# Mutating an antibody Fv against a bacterial DUF4160 protein

## The starting design

The starting design was an antibody Fv modelled against a bacterial DUF4160 domain-containing protein, possibly just one domain of it.

Target sequence: MSELSRFLGIVVFMYFNEHNPPHVHIRYNEFRAVMDIHSFNILDGHLPARVRGLAEEWMELHQAELLSMWESKEFHKIAPLV

Starting design: VH: QVQLQESGPGLVKPSETLSLTCTVSGFSDSYLAVHWVRQAPGKGLEWLGVISTSGFKIYNTPFTSRLTISVDTSKNQFSLKLSSVTAADTAVYYCARFKKLAFDHWGQGTLVTVSS VL: EIVLTQSPDFQSVTPKEKVTITCRASQSVGRLLHWYQQKPDQSPKLLIKHASTLESGIPSRFSGSGSGTDFTLTINSLEAEDAATYYCQQSYSLPFTFGQGTKLEIK

Folding the sequences together gives this model.
Amino acid sequence: MSELSRFLGIVVFMYFNEHNPPHVHIRYNEFRAVMDIHSFNILDGHLPARVRGLAEEWMELHQAELLSMWESKEFHKIAPLV
Amino acid sequence: QVQLQESGPGLVKPSETLSLTCTVSGFSDSYLAVHWVRQAPGKGLEWLGVISTSGFKIYNTPFTSRLTISVDTSKNQFSLKLSSVTAADTAVYYCARFKKLAFDHWGQGTLVTVSS
Amino acid sequence: EIVLTQSPDFQSVTPKEKVTITCRASQSVGRLLHWYQQKPDQSPKLLIKHASTLESGIPSRFSGSGSGTDFTLTINSLEAEDAATYYCQQSYSLPFTFGQGTKLEIK
């Protein structure tokens, strides 16, 4: 597991050797979700609407970087939304 | 509205370095990523790489030894340098914005001719 | 890398006809296949994103379909200004790649 970014109480991380589709894990308080990097669909779990919106905004900004890390499995920190 | 404008010399000699600038305006976010795409005369489109204002960058594999992409965040200027050019590098060079997984805004393009 | 193969390479067409252009991907790209129009001496223009979503300001005679590996761009009732080269592009995986292009000319 690698933490990619942290902002506004939201934690984004990625696991090594997970199956497609390309996805990230989001944690916020007691909530967790798995979000598709291509579509931003929630594949598993649940987030409050505002948290989902902030996560989607961050993912859209960094989408190529996220795809790169998924494909290479070489993880690094990504700039927070704020 | 987001606008992208490429600039640079139109003629470069073989073995020298091609150097281009993309200036982005109409953008309100502190984060921006710019992609470079080229098109040889009469040919298709080729993705060269991407750079973000945070310094993240990826080059397409054939170009990793010759390509340098950089950003000056104070001017919203993105630069491309391609070293050791040959006639095969003659192309129109575009910078473009990638949003919602598609290239929704393109610069006008600038032709670079590699010739003695 | 994902290779996109368009068909046909070239087509001479009559105004008001229906035109179909295909794009085949060497592996699945889901719905992350986009279509661009490029007129002579102009930059590419996004027509359709995500296989079938028409970009704002694009005439409704353009439509797209497909998923996975097989995609189609359709122009219903071709107009003279549609003479251009059309490219498909995938954003499923890096490097992003384009099809070789399909040139449409008016008879």

Every structure and outcome here was computed, and none was tested at the bench. The prefixes H: and L: mark the binder's heavy and light chains, and unprefixed residues belong to the target. Numbering runs sequentially along each chain and follows no antibody scheme.

The Fv sat along a helical stretch of the target, from Glu60 to Glu71, and against a loop carrying His38. H:Tyr31, H:Phe56 and H:Ile58 lay on the helical surface, and two CDR-H3 lysines met Glu60. H:Leu101 bridged helix and loop. L:Leu32 and L:Tyr92 touched His38, while L:Leu94 rested on Ser68 and hydrogen-bonded through its backbone to Glu71.

Each trial was made from, and compared with, the best design so far, called the reference.

## Trial 1: H:Tyr31 to Trp

H:Tyr31 in CDR-H1, which lay against Leu61 and His62, became Trp. The variant scored below the reference and was dropped. It could not be placed reliably on the target, so crowding by the larger indole ring is only a possible cause.

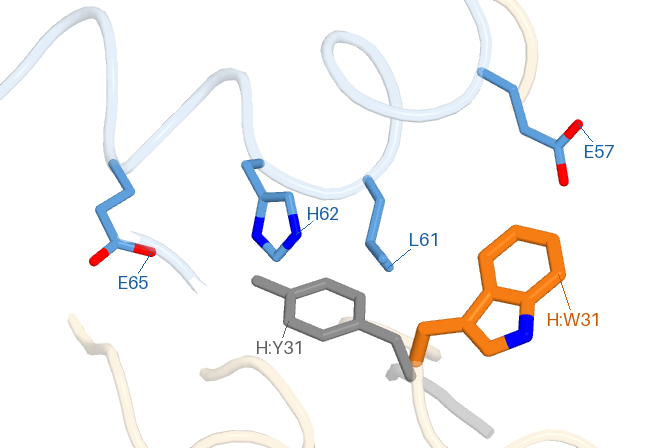
H:Tyr31 to Trp, with the old side chain in gray, the new one in orange, and target Glu57, Leu61, His62 and Glu65 in blue. Throughout, dashed lines are the polar contacts of just the one model drawn; the description keeps to bonds found in a majority of the models.

## Trial 2: H:Lys99 to Ala and H:Leu101 to Phe

In CDR-H3, Ala replaced H:Lys99, which touched Glu60, and Phe replaced H:Leu101, which touched His38 and Gln63. Predicted affinity decreased, and the reference stood. No dependable pose emerged. Removing a positive charge beside Glu60 or forcing a ring between loop and helix could each have contributed.

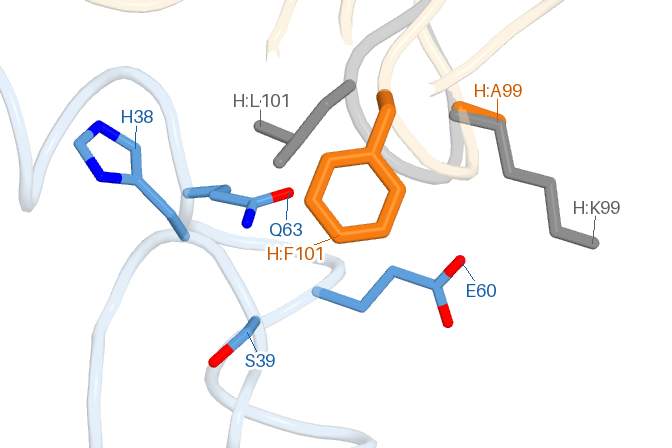
H:Lys99 to Ala and H:Leu101 to Phe, laid onto the earlier design's pose beside target His38, Ser39, Glu60 and Gln63.

## Trial 3: H:Phe56 to Leu and H:Lys100 to His

H:Phe56 in CDR-H2, covering Ala64, Glu65 and Ser68, became Leu, and H:Lys100 in CDR-H3, against Glu60, became His. The pair was predicted to be deleterious and was not kept. Its placement was uncertain, leaving the lost aromatic face and the shorter, mostly uncharged His as equally plausible causes.

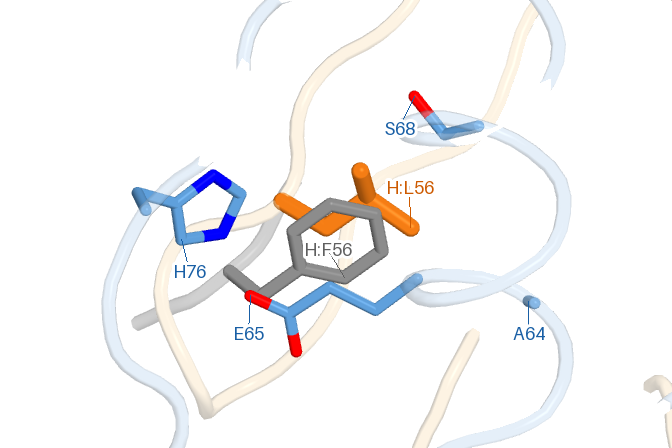
H:Phe56 to Leu, with target Ala64, Glu65, Ser68 and His76.

## Trial 4: H:Ile58 to His

H:Ile58 in CDR-H2 rested on Ser68 and was changed to His. This gave a predicted gain, and the variant became the reference. H:His58 kept the contact with Ser68 and added a hydrogen bond to it, although H:Lys99 no longer touched Glu60. The imidazole probably suited this spot because it can pair with a serine hydroxyl, which a hydrocarbon side chain cannot.

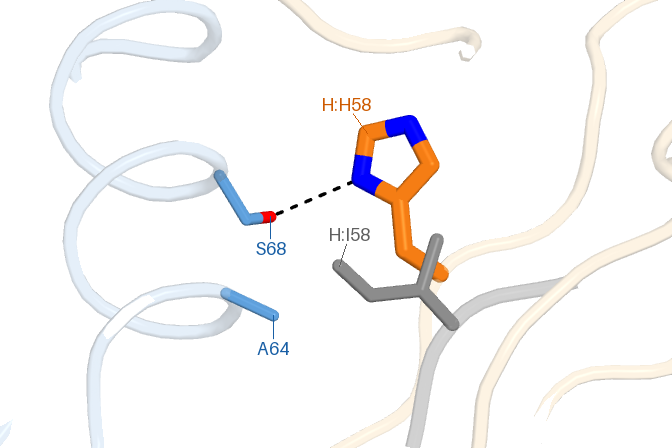
H:Ile58 to His, with target Ala64 and Ser68.

## Trial 5: H:Tyr31 to Ile and H:Lys100 to Glu

Ile replaced H:Tyr31 beside Leu61 and His62, and Glu replaced H:Lys100 beside Glu60. The predicted loss was large, and both mutations were discarded. There was no trustworthy pose to inspect. Repulsion between H:Glu100 and Glu60 is a reasonable guess, but its effect could not be separated from removal of the tyrosine ring.

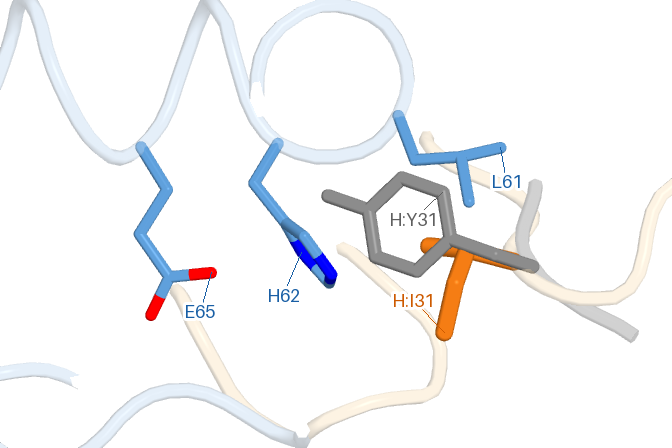
H:Tyr31 to Ile, with target Leu61, His62 and Glu65.

## Trial 6: L:Leu94 to Phe

L:Leu94 in CDR-L3, which in this reference touched Leu67 and Ser68, became Phe. The variant scored far below the reference and was set aside. Its binding geometry remained unresolved, but a rigid ring may have been too bulky for the space against the helix.

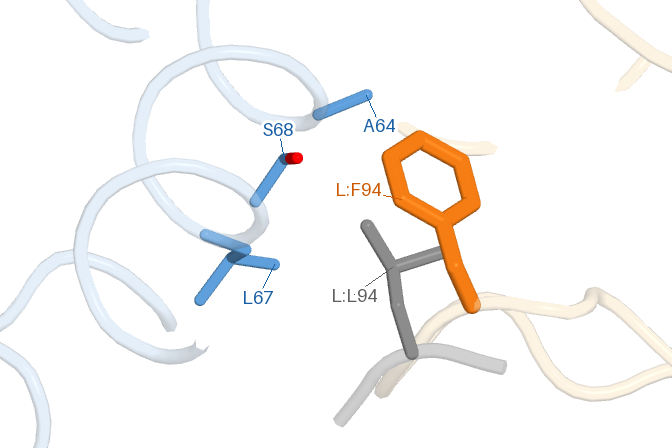
L:Leu94 to Phe, with target Ala64, Leu67 and Ser68.

## Trial 7: L:Leu94 to Ser

The same L:Leu94, lying on Leu67 and Ser68, was changed to Ser. Predicted affinity decreased sharply, so Leu stayed. Again no reliable pose was found. With both a larger aromatic and a small polar residue faring badly, the position appeared to need a medium-sized aliphatic side chain.

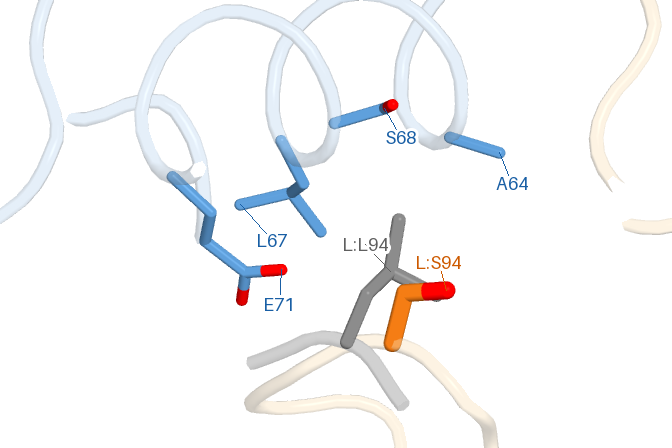
L:Leu94 to Ser, with target Ala64, Leu67, Ser68 and Glu71.

## Trial 8: H:Lys100 to Arg

H:Lys100, whose partner was Glu60, became Arg. Predicted affinity increased greatly, making this the new reference. H:Arg100 lay against both Glu60 and the loop residue Phe40, and H:Lys99 regained its contact with Glu60. Because Lys and Arg carry the same charge, the gain probably came from reach and shape: Arg is longer and ends in a flat guanidinium group that can sit well against an aromatic ring.

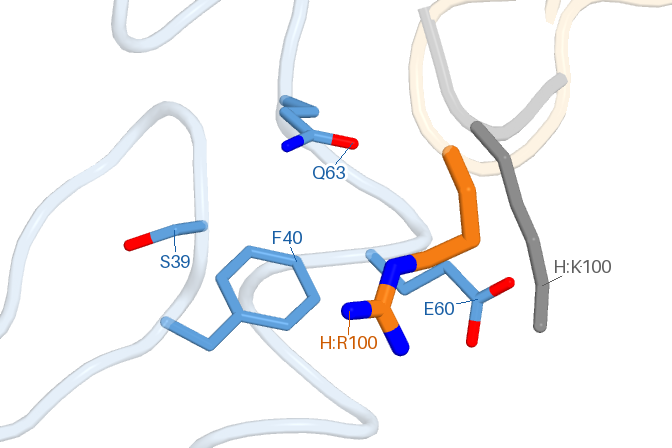
H:Lys100 to Arg, with target Ser39, Phe40, Glu60 and Gln63.

## Trial 9: H:Leu101 to Asn

Asn replaced H:Leu101, which sat between His38 and Gln63. The mutation was predicted to be strongly deleterious and was rejected. The complex was too uncertain to show new contacts. Asn is close to Leu in size, which suggests that nonpolar surface mattered here, even though both target partners were polar.

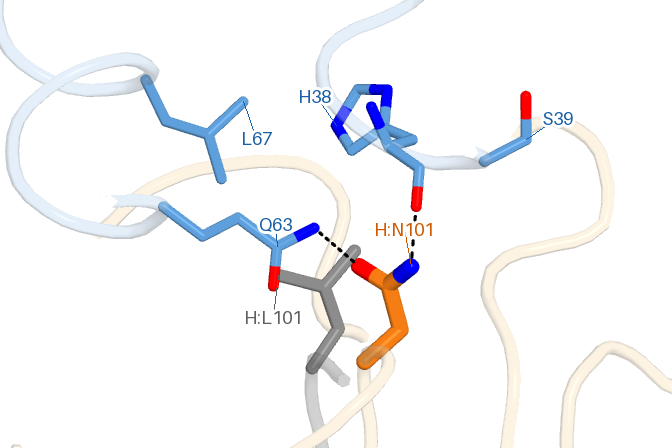
H:Leu101 to Asn, with target His38, Ser39, Gln63 and Leu67.

## Trial 10: H:Arg100 to His and L:Leu32 to Ser

H:Arg100, spanning Phe40 and Glu60, became His, and L:Leu32 in CDR-L1, against His38, became Ser. A large predicted loss left the reference unchanged. H:His100 hydrogen-bonded to Glu60 but no longer reached Phe40, and L:Ser32 only grazed His38. L:Leu94 also lost its contact with Leu67 and its backbone hydrogen bond to Glu71. The new bond apparently could not offset looser packing, though neither mutation could be blamed alone.

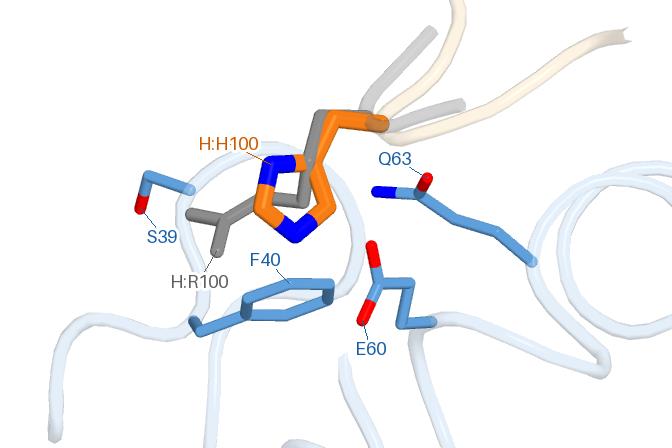
H:Arg100 to His, with target Ser39, Phe40, Glu60 and Gln63.

## Trial 11: H:Phe56 to Thr and L:Tyr92 to Asn

Thr replaced H:Phe56 over Ala64, Glu65 and Ser68. Asn replaced L:Tyr92 in CDR-L3, which leaned on His38 and made a backbone hydrogen bond to it. The pair scored far below the reference and was dropped. No pose was convincing, but exchanging two broad rings for small polar groups plausibly removed useful contact surface.

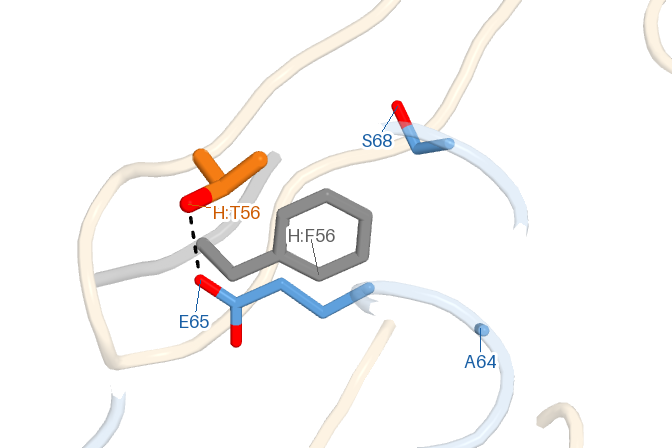
H:Phe56 to Thr, with target Ala64, Glu65 and Ser68.

## Trial 12: H:Tyr31 to Arg and L:Ser91 to Gly

H:Tyr31, on Leu61 and His62, became Arg, and L:Ser91 in CDR-L3, which just brushed His38 and Leu67, became Gly. Together they were predicted to be beneficial, and both were carried forward. H:Arg31 kept Leu61, gave up His62 and hydrogen-bonded to the backbone of Leu81 in a target loop. L:Gly91 remained marginal, while H:Arg100 gained a hydrogen bond to the Ser39 backbone. These bonds may explain the gain, although each mutation's share is unknown.

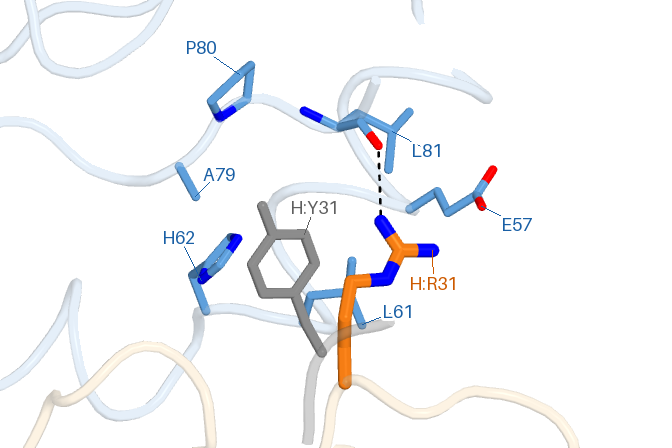
H:Tyr31 to Arg, with target residues including Leu61, His62, Pro80 and Leu81.

## Trial 13: H:Phe98 to Leu and L:Leu32 to Val

H:Phe98 in CDR-H3, which had no consistent target contact, became Leu, and L:Leu32, against His38, became Val. The variant scored above the reference and replaced it. H:Leu98 scarcely reached Ala64, L:Val32 still touched His38, and L:Leu94 lost its contact with Leu67. These contacts do not explain the improvement.

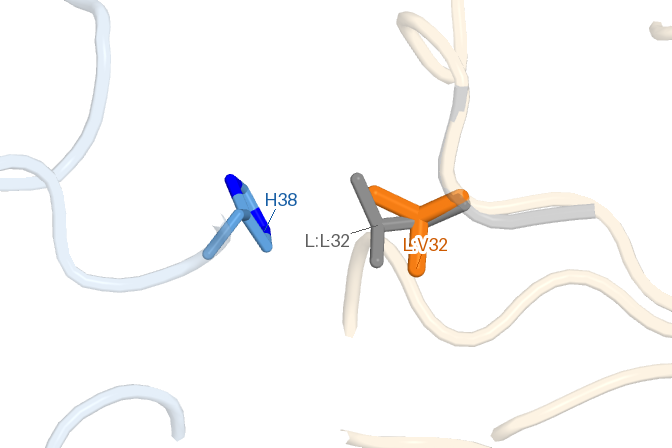
L:Leu32 to Val, with target His38.

## Trial 14: H:Arg31 to Glu and H:Arg100 to Phe

Glu replaced H:Arg31, which touched Leu61 and bonded to the Leu81 backbone. Phe replaced H:Arg100, which touched Phe40 and Glu60 and bonded to the Ser39 backbone. The combination was predicted to be roughly neutral, and the reference was retained.

H:Glu31 lay on Leu61 and His62, close to the like charge of Glu65, and H:Asp29 picked up a contact with Leu61. H:Phe100 settled against Ser39, Phe40 and Gln63. New packing may have compensated for the lost hydrogen bonds, or one mutation may have masked the other. In this pairing, at least, positive charge was dispensable at both positions.

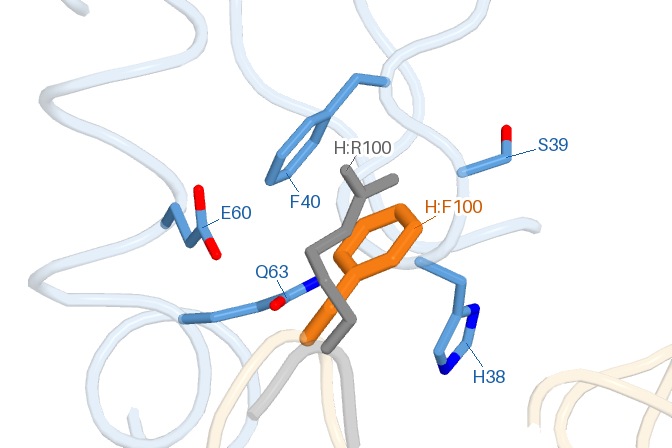
H:Arg100 to Phe, with target His38, Ser39, Phe40, Glu60 and Gln63.

## Trial 15: H:Leu101 to Thr and L:Gly91 to Tyr

H:Leu101, by now touching His38, Gln63 and Leu67, became Thr, and L:Gly91, in faint contact with His38 and Leu67, became Tyr. Predicted affinity decreased steeply, and neither was kept.

H:Thr101 stayed on His38 and made a backbone hydrogen bond to Gln63. L:Tyr91 took over Leu67 and made a backbone hydrogen bond to His38, while L:Tyr92 reached Pro22. H:Arg100 traded its packing against Glu60 for a backbone hydrogen bond. Added contacts thus did not ensure a better design. Losing the central leucine, accommodating the tyrosine, or both probably cost more than they returned.

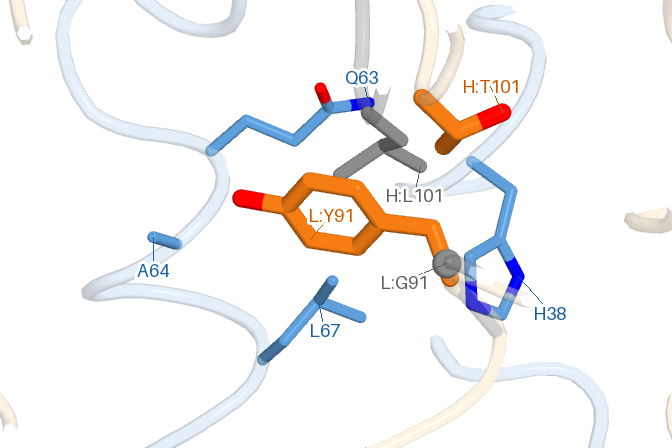
H:Leu101 to Thr and L:Gly91 to Tyr, with target His38, Gln63, Ala64 and Leu67.

## Trial 16: H:Leu98 to Trp and H:Arg100 to Val

Trp replaced H:Leu98, which grazed Ala64, and Val replaced H:Arg100, which engaged Ser39, Phe40 and Glu60. The result was a large predicted loss, so the reference held. H:Trp98 met Gln63 and Ala64, and L:Phe96 reached Leu67. However, H:Val100 made only glancing contacts, and H:His58 lost its hydrogen bond to Ser68. Val was probably too short to bridge loop and helix, and the bulky Trp may also have shifted the fit.

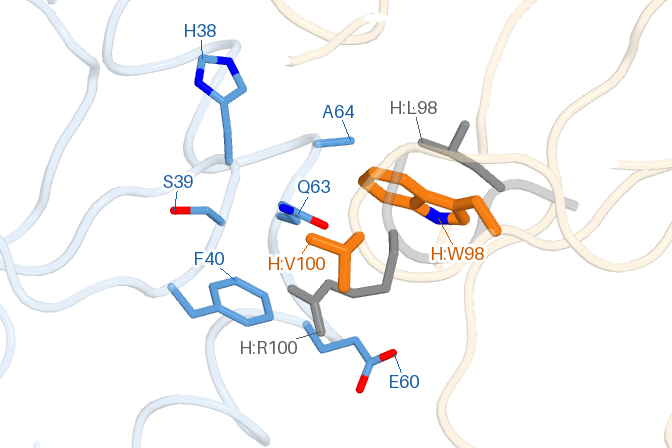
H:Leu98 to Trp and H:Arg100 to Val, with target residues including Phe40, Glu60, Gln63 and Ala64.

## The final design

The highest-ranked variant came from trial 13 and scored far above the start, with a confidently predicted interface. It carried H:Tyr31 to Arg, H:Ile58 to His, H:Phe98 to Leu, H:Lys100 to Arg, L:Leu32 to Val and L:Ser91 to Gly.

Final design: VH: QVQLQESGPGLVKPSETLSLTCTVSGFSDSRLAVHWVRQAPGKGLEWLGVISTSGFKHYNTPFTSRLTISVDTSKNQFSLKLSSVTAADTAVYYCARLKRLAFDHWGQGTLVTVSS VL: EIVLTQSPDFQSVTPKEKVTITCRASQSVGRVLHWYQQKPDQSPKLLIKHASTLESGIPSRFSGSGSGTDFTLTINSLEAEDAATYYCQQGYSLPFTFGQGTKLEIK

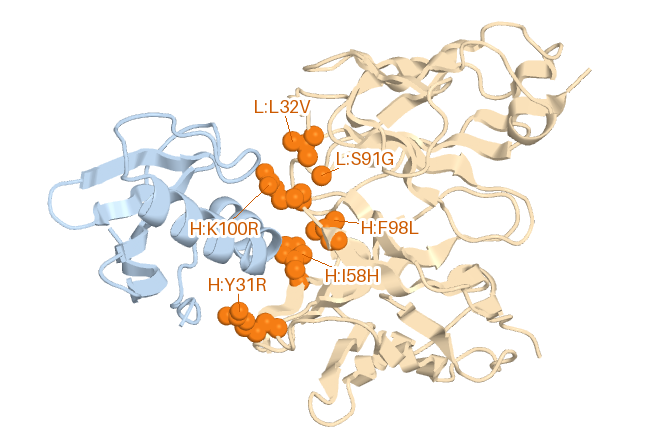
The whole final complex, with the target in pale blue, the binder in pale orange, and side chains that differ from the start as orange spheres.

## What this target wants from a binder

The predictions favored a binder that joined the target's helical surface to its His38–Phe40 loop. Single mutations gave the clearest evidence: Arg over Lys at H:100, reaching Phe40 as well as Glu60; His at H:58, hydrogen-bonding to Ser68; and Leu at both H:101 and L:94, supplying moderately sized nonpolar surface. Phe also reached Phe40 from H:100 in a neutral pair, suggesting that a large, flat group mattered there.

Paired mutations gave weaker support for aromatic rings at H:56 and L:92, an aliphatic residue at L:32 against His38, a small residue at L:91 and Leu at H:98. At H:31, Arg touched Leu61 and bonded to the Leu81 backbone, although Glu was tolerated in one combination.

The predictions disfavored Trp at H:31, Phe or Ser at L:94, and Asn at H:101. They also went against every combination that put His, Glu or Val at H:100 or replaced H:Leu101, even when new hydrogen bonds formed.